The chemical problem at this site is how to cover a largely nonpolar patch, built mostly from helices, while accommodating the charged side chains and backbone groups around it. The target is a plasmid stabilization protein from an unclassified Planctomycetota organism, and the binder is a 122-residue nanobody. All structures and outcomes here are computed predictions, with no binding measured.

Target sequence: MTFYKIVIKPGAERDLKGIDMAVLPRIAGAIDGLASNPRSTNTQKIKGSAEDYRLRVGSYRILYKIYEKEKVVDVFAIKHRREAYR

Starting nanobody: QVQLVESGGGSVQAGGSLRLSCAASGSAASANFMGWYRQAPGKQRELVAAILLGVVTNYADFVKGRFTISRDNAKNTVYLQMNSLKPEDTAVYYCKASRYWGAGGDEAYEYWGQGTQVTVSS

Computed backbone of the complex, before any changes:
């Protein structure tokens, strides 16, 4: 089984601090799950970006890049669905 | 079978400080969610502070910068530094360690400590 290293960028860390504490465990679990499966059925490539993916968690989207050669998942933002544009 | 041990509770005067410790062992040491909850008599248990993925801290609004959660990875121990304590902070404080899976947020496991009493006098 291939595992990816999860990197959480400062912007995503800041986004996490603004999220309701009740939702945080689900978001943390979803991010952690990317280490073993960064391309699940709940993920989509973002239109207009070669490396950007999003993972839906309730009303939130986890935005990340996959660096396949390095085996890194780079989580760069966590946005409410209404705020998650290109 | 005891996976979490809390310590550091006690009695202090208002304005004082206490530092709570929660030592994790076994499966609890690999949790991706660790947090402190509190329960005052006659009230529901409420989340006070959490540390997620070992890096991201979050706090309830009533903390207002008075409490700091941190983790010592070498000791698998989570701390709650409580400053400027108020009588309203009087409660039993519980450590929780959980591991959540996937986008659905299902818990793989959940462990609670036995609790440590914090009493803040006027």

Numbering runs sequentially along each chain rather than by an antibody scheme, and mutations are always in the binder. Each step builds on the template, meaning the best design so far.

## Step 1: N58D+Y100L

N58D+Y100L is predicted to be an affinity-reducing change. In the template, CDR2 Asn58 hydrogen-bonds to the backbone of target Leu16 and rests against Met21 and Leu24, while CDR3 Tyr100 covers target Pro25. The variant cannot be placed reliably. A charge beside nonpolar residues may be costly, but either mutation could be responsible.

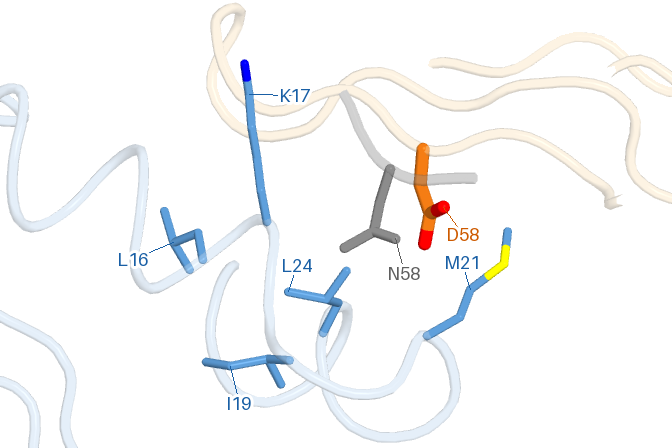
N58D near target Leu16, Met21 and Leu24, with the old side chain gray, the new one orange and target residues blue. The close-ups each come from a single predicted structure, whose polar contacts are dashed; the text goes by what most predictions agree on, which may be fewer bonds.

## Step 2: A50E+L53F+R99I+G102R

The A50E+L53F+R99I+G102R variant is predicted to bind worse. In CDR2, Ala50 grazes target Met21 and Leu53 nestles among target Ile8, Ala28, Ile31 and Asp32. In CDR3, Arg99 forms a salt bridge with target Asp32, and Gly102 makes backbone hydrogen bonds with target Gly29 and Ala30. No dependable pose emerges, perhaps because the mutations remove a charge pair while crowding close contacts.

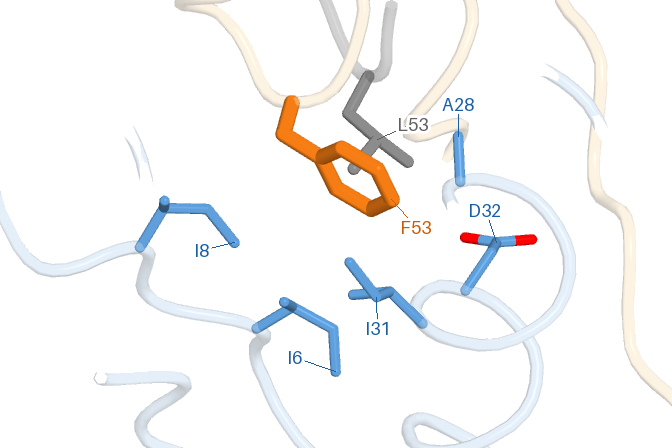
L53F among target Ile8, Ala28, Ile31 and Asp32.

## Step 3: L52F+V55L+Y59M+Y100D

If I had to sum up the prediction for L52F+V55L+Y59M+Y100D in a word, it'd be worse. CDR2 Leu52 lies against target Leu24 and Ala28, whereas Val55 and Tyr59 of the same loop are peripheral. Aspartate seems a poor substitute for the binder's ring over target Pro25, but the variant's placement is too uncertain to tell.

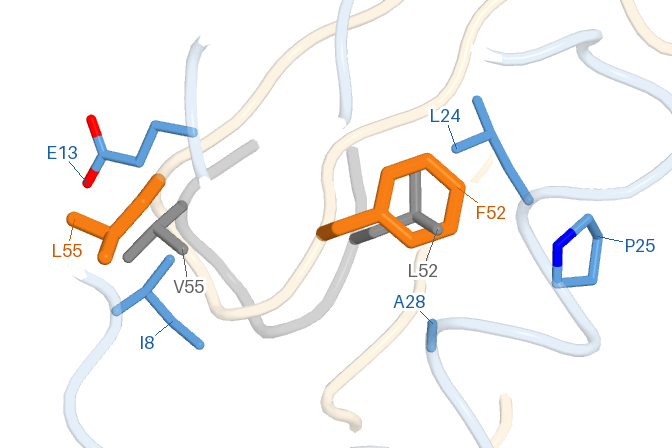
L52F and V55L with target Ile8, Leu24 and Ala28.

## Step 4: N58V+A103T

Incorporating N58V+A103T is expected to boost affinity, and the pair joins the template. Binder Val58 contacts target Lys17 and Leu24, giving up the hydrogen bond to Leu16, and binder Thr57 loses its bond to target Lys17. CDR3 position 103 makes only glancing contact before and after. Nonpolar packing may outweigh the lost bonds, though neither mutation is tested alone.

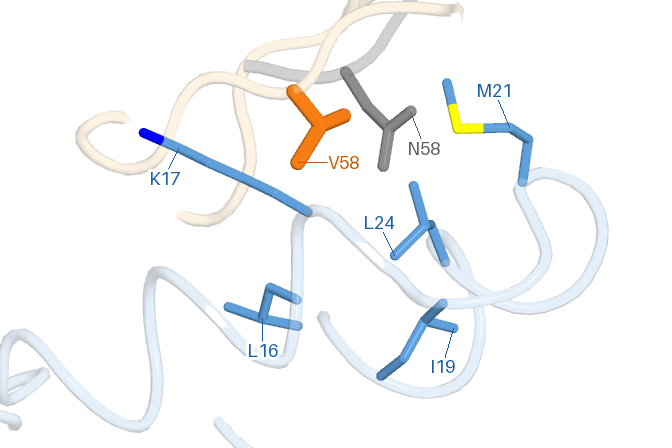
N58V beside target Leu16, Lys17, Met21 and Leu24.

## Step 5: F33L+Y100F

Predicted consequence of F33L+Y100F: greatly weakened binding. CDR1 Phe33 covers target Leu24 and Pro25, and binder Tyr100 now meets target Pro25 and Arg26. Both replacements are hydrophobic, yet no convincing complex results, which suggests that the Phe33 ring, the Tyr100 hydroxyl or both matter in this template.

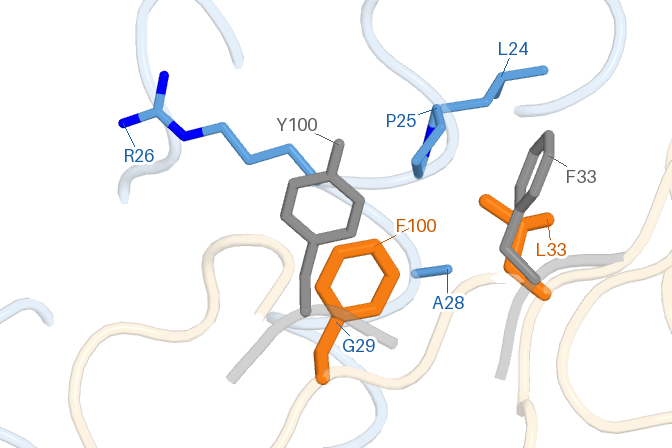
F33L and Y100F around target Leu24, Pro25 and Arg26.

## Step 6: F33D+L52E+L53F+S98N

The F33D+L52E+L53F+S98N variant is predicted to perform far worse than the template. Binder Phe33, Leu52 and Leu53 cover the nonpolar patch, while CDR3 Ser98 only brushes target Pro25. The variant has no reliable pose. Burying carboxylates near target Leu24 would strip them of water without offering a partner, a plausible cause.

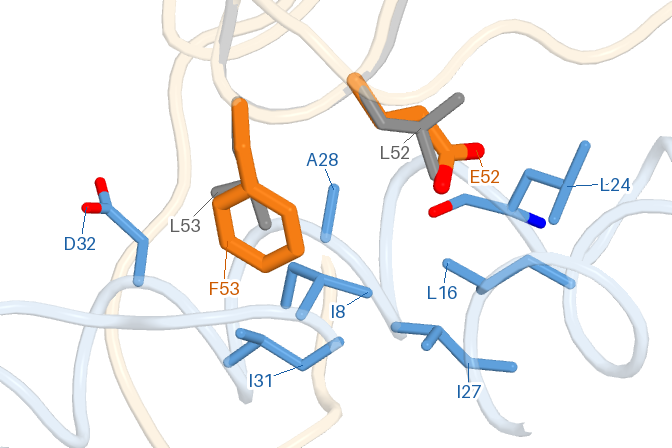
L52E and L53F, overlaid on the template's pose, near target Ile8, Leu24 and Ala28.

## Step 7: F33P+G102H

F33P+G102H is modelled as a strongly affinity-reducing change. Proline removes the binder's ring from target Leu24 and Pro25, and histidine adds bulk where binder Gly102 skims target Gly29 and Ala30. Either could also distort its loop, but the predicted complex is too uncertain to show this.

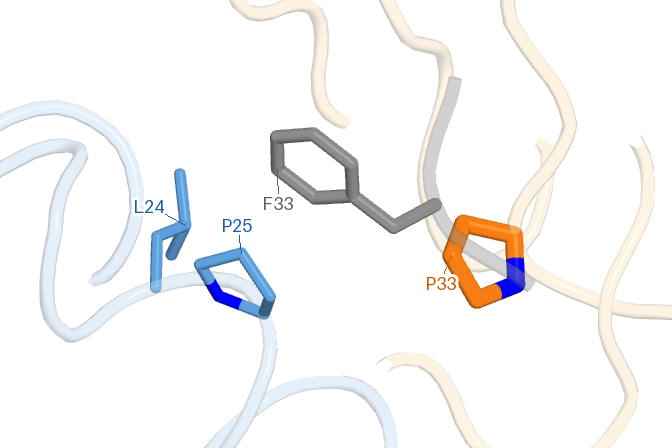
F33P next to target Leu24 and Pro25.

## Step 8: L52Y+Y100L

The L52Y+Y100L variant is expected to bind much worse. It enlarges the binder side chain facing target Leu24 and Ala28 and removes the ring lying on target Pro25 and Arg26. Without a trustworthy pose, I can't separate the two effects.

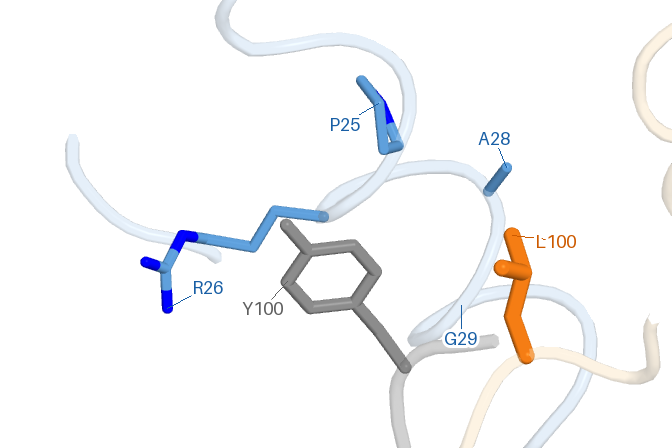
Y100L beside target Pro25 and Arg26.

## Step 9: N32H+F33T

My short summary of the prediction for N32H+F33T is far worse. CDR1 Asn32 hydrogen-bonds to target Asp32, and its neighbor Phe33 shields target Leu24 and Pro25. The variant finds no clear placement. Histidine may miss the bond geometry, and threonine offers much less nonpolar surface.

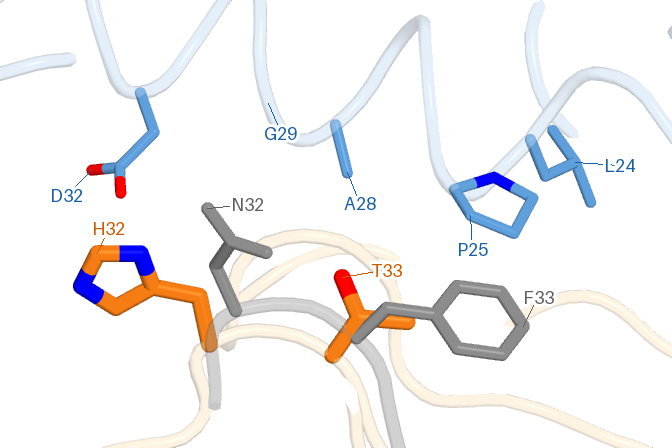
N32H and F33T, overlaid on the template's pose, with target Leu24, Pro25 and Asp32.

## Step 10: R99H+Y100S

Incorporating R99H+Y100S is expected to leave affinity about the same, so the template stays. Binder His99 only grazes target Asp32, where arginine made a salt bridge, and binder Ser100 trades packing against target Pro25 and Arg26 for light contact with Pro25 and Gly29. Neither original side chain appears essential, which cautions against blaming earlier losses on Tyr100 alone.

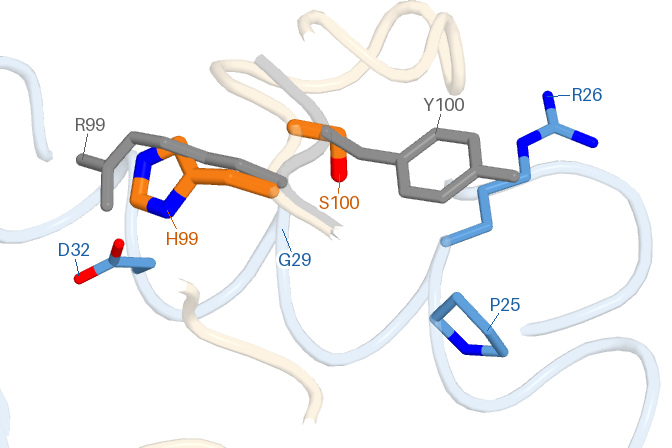
R99H and Y100S near target Pro25, Arg26, Gly29 and Asp32.

## Step 11: L52Y+Y100M

Computed consequence of L52Y+Y100M: much weaker binding. The template's contacts from Leu52 to target Leu24 and Ala28, and from Tyr100 to target Pro25 and Arg26, give way to an uncertain pose. Since position 100 can accept serine, I suspect Tyr52 fits poorly in these surroundings, though it is not isolated.

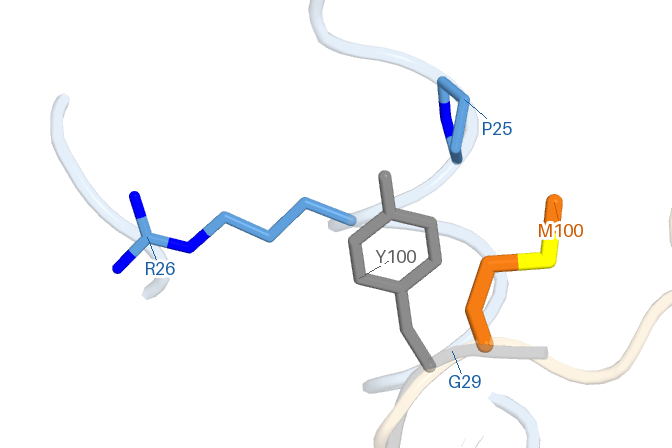
Y100M beside target Pro25, Arg26 and Gly29.

## Step 12: S30R+V55I

The S30R+V55I variant is predicted to outperform the template, and replaces it. CDR1 position 30 has no consistent target contact with either side chain. In CDR2, Ile55 just reaches target Ile8, where valine made no steady contact. Extra nonpolar reach may help, but so light a touch hardly explains the gain.

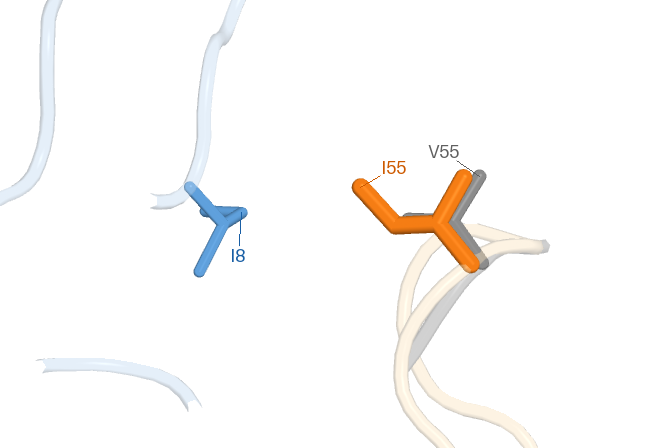
V55I next to target Ile8.

## Step 13: L52G+T103N

L52G+T103N is modelled as a sharply affinity-reducing change. Glycine deletes the binder side chain resting on target Leu24 and Ala28, and asparagine replaces binder Thr103, which now leans on target Ser40. A gap over the nonpolar patch is a reasonable guess, with no reliable structure to confirm it.

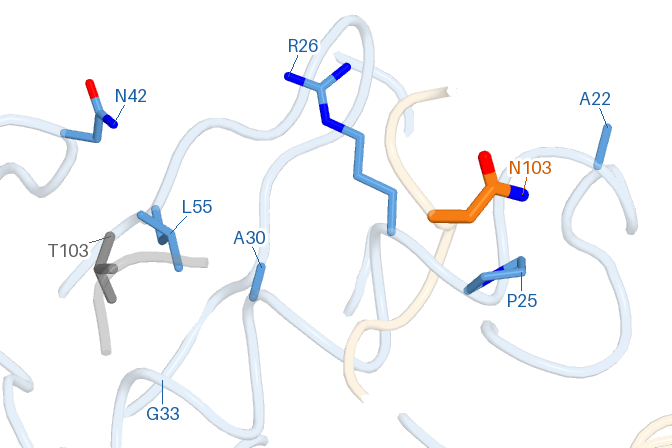
T103N, overlaid on the template's pose, near target Arg26, Ala30 and Asn42.

## Step 14: F33I+V56G+T103Q+G104H

The F33I+V56G+T103Q+G104H variant is predicted to bind far worse. CDR2 Val56 sits against target Ile8, Glu13 and Leu16, packing that glycine cannot supply. The other mutations alter binder Phe33 over target Leu24 and Pro25, Thr103 against target Ser40, and Gly104 near target Gly33 and Ser36. The pose is unresolved, and the blame may be shared.

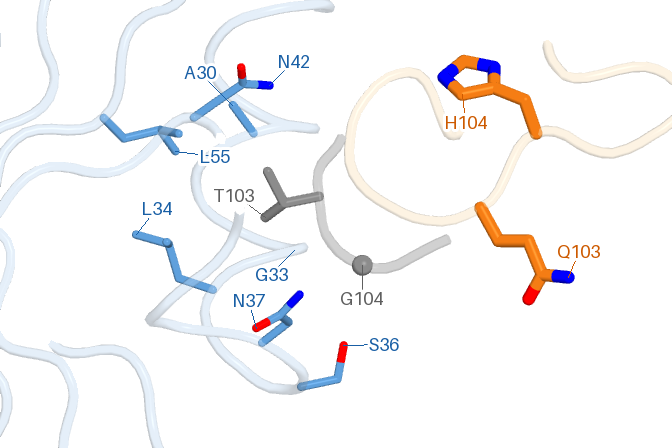
T103Q and G104H, overlaid on the template's pose, near target Gly33, Ser36 and Asn42.

## Step 15: S98A+W101I

In a word, the prediction for S98A+W101I is better, and both CDR3 mutations carry forward. Binder Ala98 loses serine's faint contact with target Pro25, while Ile101 brushes target Gly29 where tryptophan had no steady partner.

The benefit may come from the loop settling differently. Binder Gly102 gains a backbone hydrogen bond with target Ala30, and binder Thr103 gains one to target Arg26, plus packing against Val57. Meanwhile, binder Phe33 loses target Leu24, Leu52 loses target Ala28, and the Arg99 salt bridge disappears.

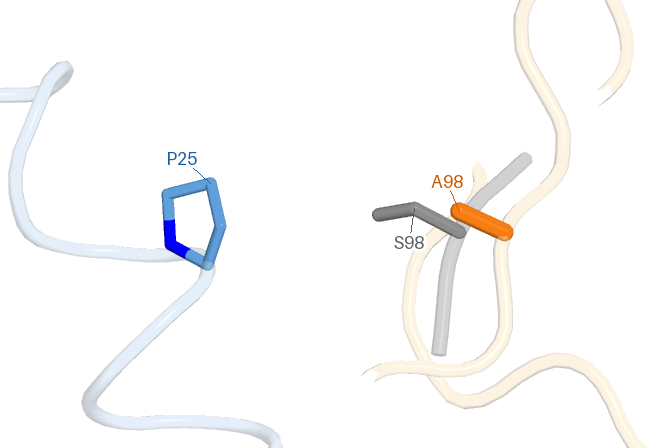
S98A next to target Pro25.

## Step 16: F33K+L52Y+V58Q+G104Y

Incorporating F33K+L52Y+V58Q+G104Y is predicted to raise affinity, making this the template. Binder Tyr52 spans target Met21, Leu24 and Pro25, where leucine met only Leu24, while binder Lys33 makes no steady contact. Of valine's partners, Gln58 keeps just target Met21, and position 104 still grazes target Arg26. Elsewhere, binder Asn32 switches from target Asp32 to Ala28, Leu53 gains target Leu16, and framework Leu47 leaves target Met21.

L52Y also appears in two large predicted losses, both with Phe33 present. Removing that ring may give tyrosine room, though other residues differ too.

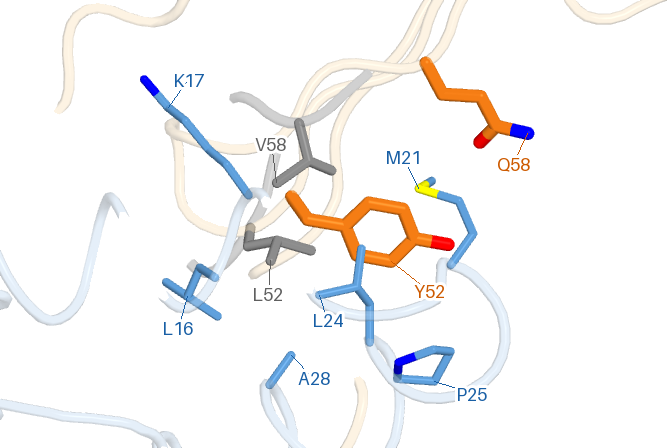
L52Y and V58Q with target Met21, Leu24 and Pro25.

## Step 17: Y104R+G105D

Expected consequence of Y104R+G105D: severely weakened binding. CDR3 Tyr104 lightly touches target Arg26, and Gly105 skims target Pro25 and Arg26, but neither replacement holds a contact. The pose shifts, with binder Asn32 returning from target Ala28 to Asp32 and binder Tyr52 exchanging target Met21 for Ala28. The new charges, or the loss of glycine's flexibility, may reshape the loop.

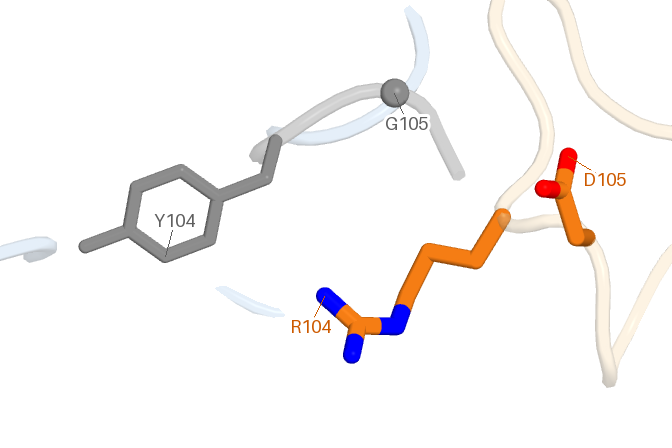
Y104R and G105D, with the old binder overlaid on the new pose and no target residue close enough to draw.

## What this target wants

The best design comes from step 16 and is predicted to be far better than the start, with a confidently modelled interface. It carries S30R+F33K+L52Y+V55I+N58Q+S98A+W101I+A103T+G104Y.

Final nanobody: QVQLVESGGGSVQAGGSLRLSCAASGSAARANKMGWYRQAPGKQRELVAAIYLGIVTQYADFVKGRFTISRDNAKNTVYLQMNSLKPEDTAVYYCKAARYIGTYGDEAYEYWGQGTQVTVSS

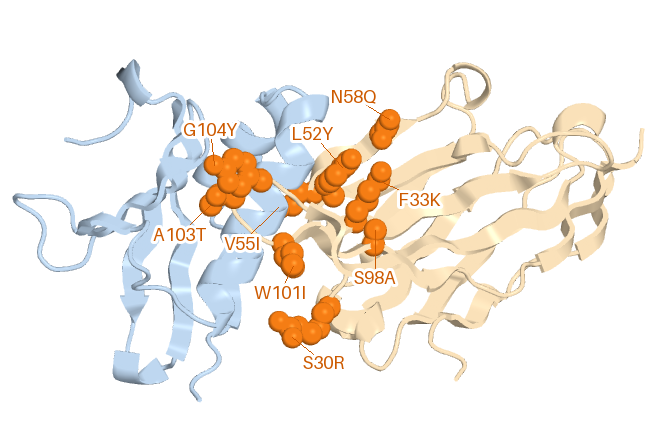
The final complex, with the target pale blue, the binder pale orange and side chains that differ from the start as orange spheres.

The predictions favor a hydrophobic CDR2 at the center of the interface. Aromatic Tyr52 covers target Met21, Leu24 and Pro25, while the binder's branched Leu53, Ile55 and Val56 together pack against target Ile8, Glu13, Leu16, Lys17, Leu24 and Ala28. Binder position 58 does well with uncharged valine or glutamine.

Around that center, they favor hydrogen bonds involving backbone: binder Asn32 to target Ala28, Gly102 to target Gly29 and Ala30, and Thr103 to target Arg26. That argues for keeping a small amide at 32 and glycine at 102. Binder Arg99 pairs with target Asp32 again in the final model and Tyr100 covers target Pro25, although both look replaceable in an earlier template.

Judging from combined mutations, the binder changes to avoid are acids facing the nonpolar patch, glycine at 52 or 56, bulk at 102, and charges at 104 and 105 together. Treat positions 33 and 52 as a likely pair, since the favored designs have an aromatic ring at one or the other to cover target Pro25.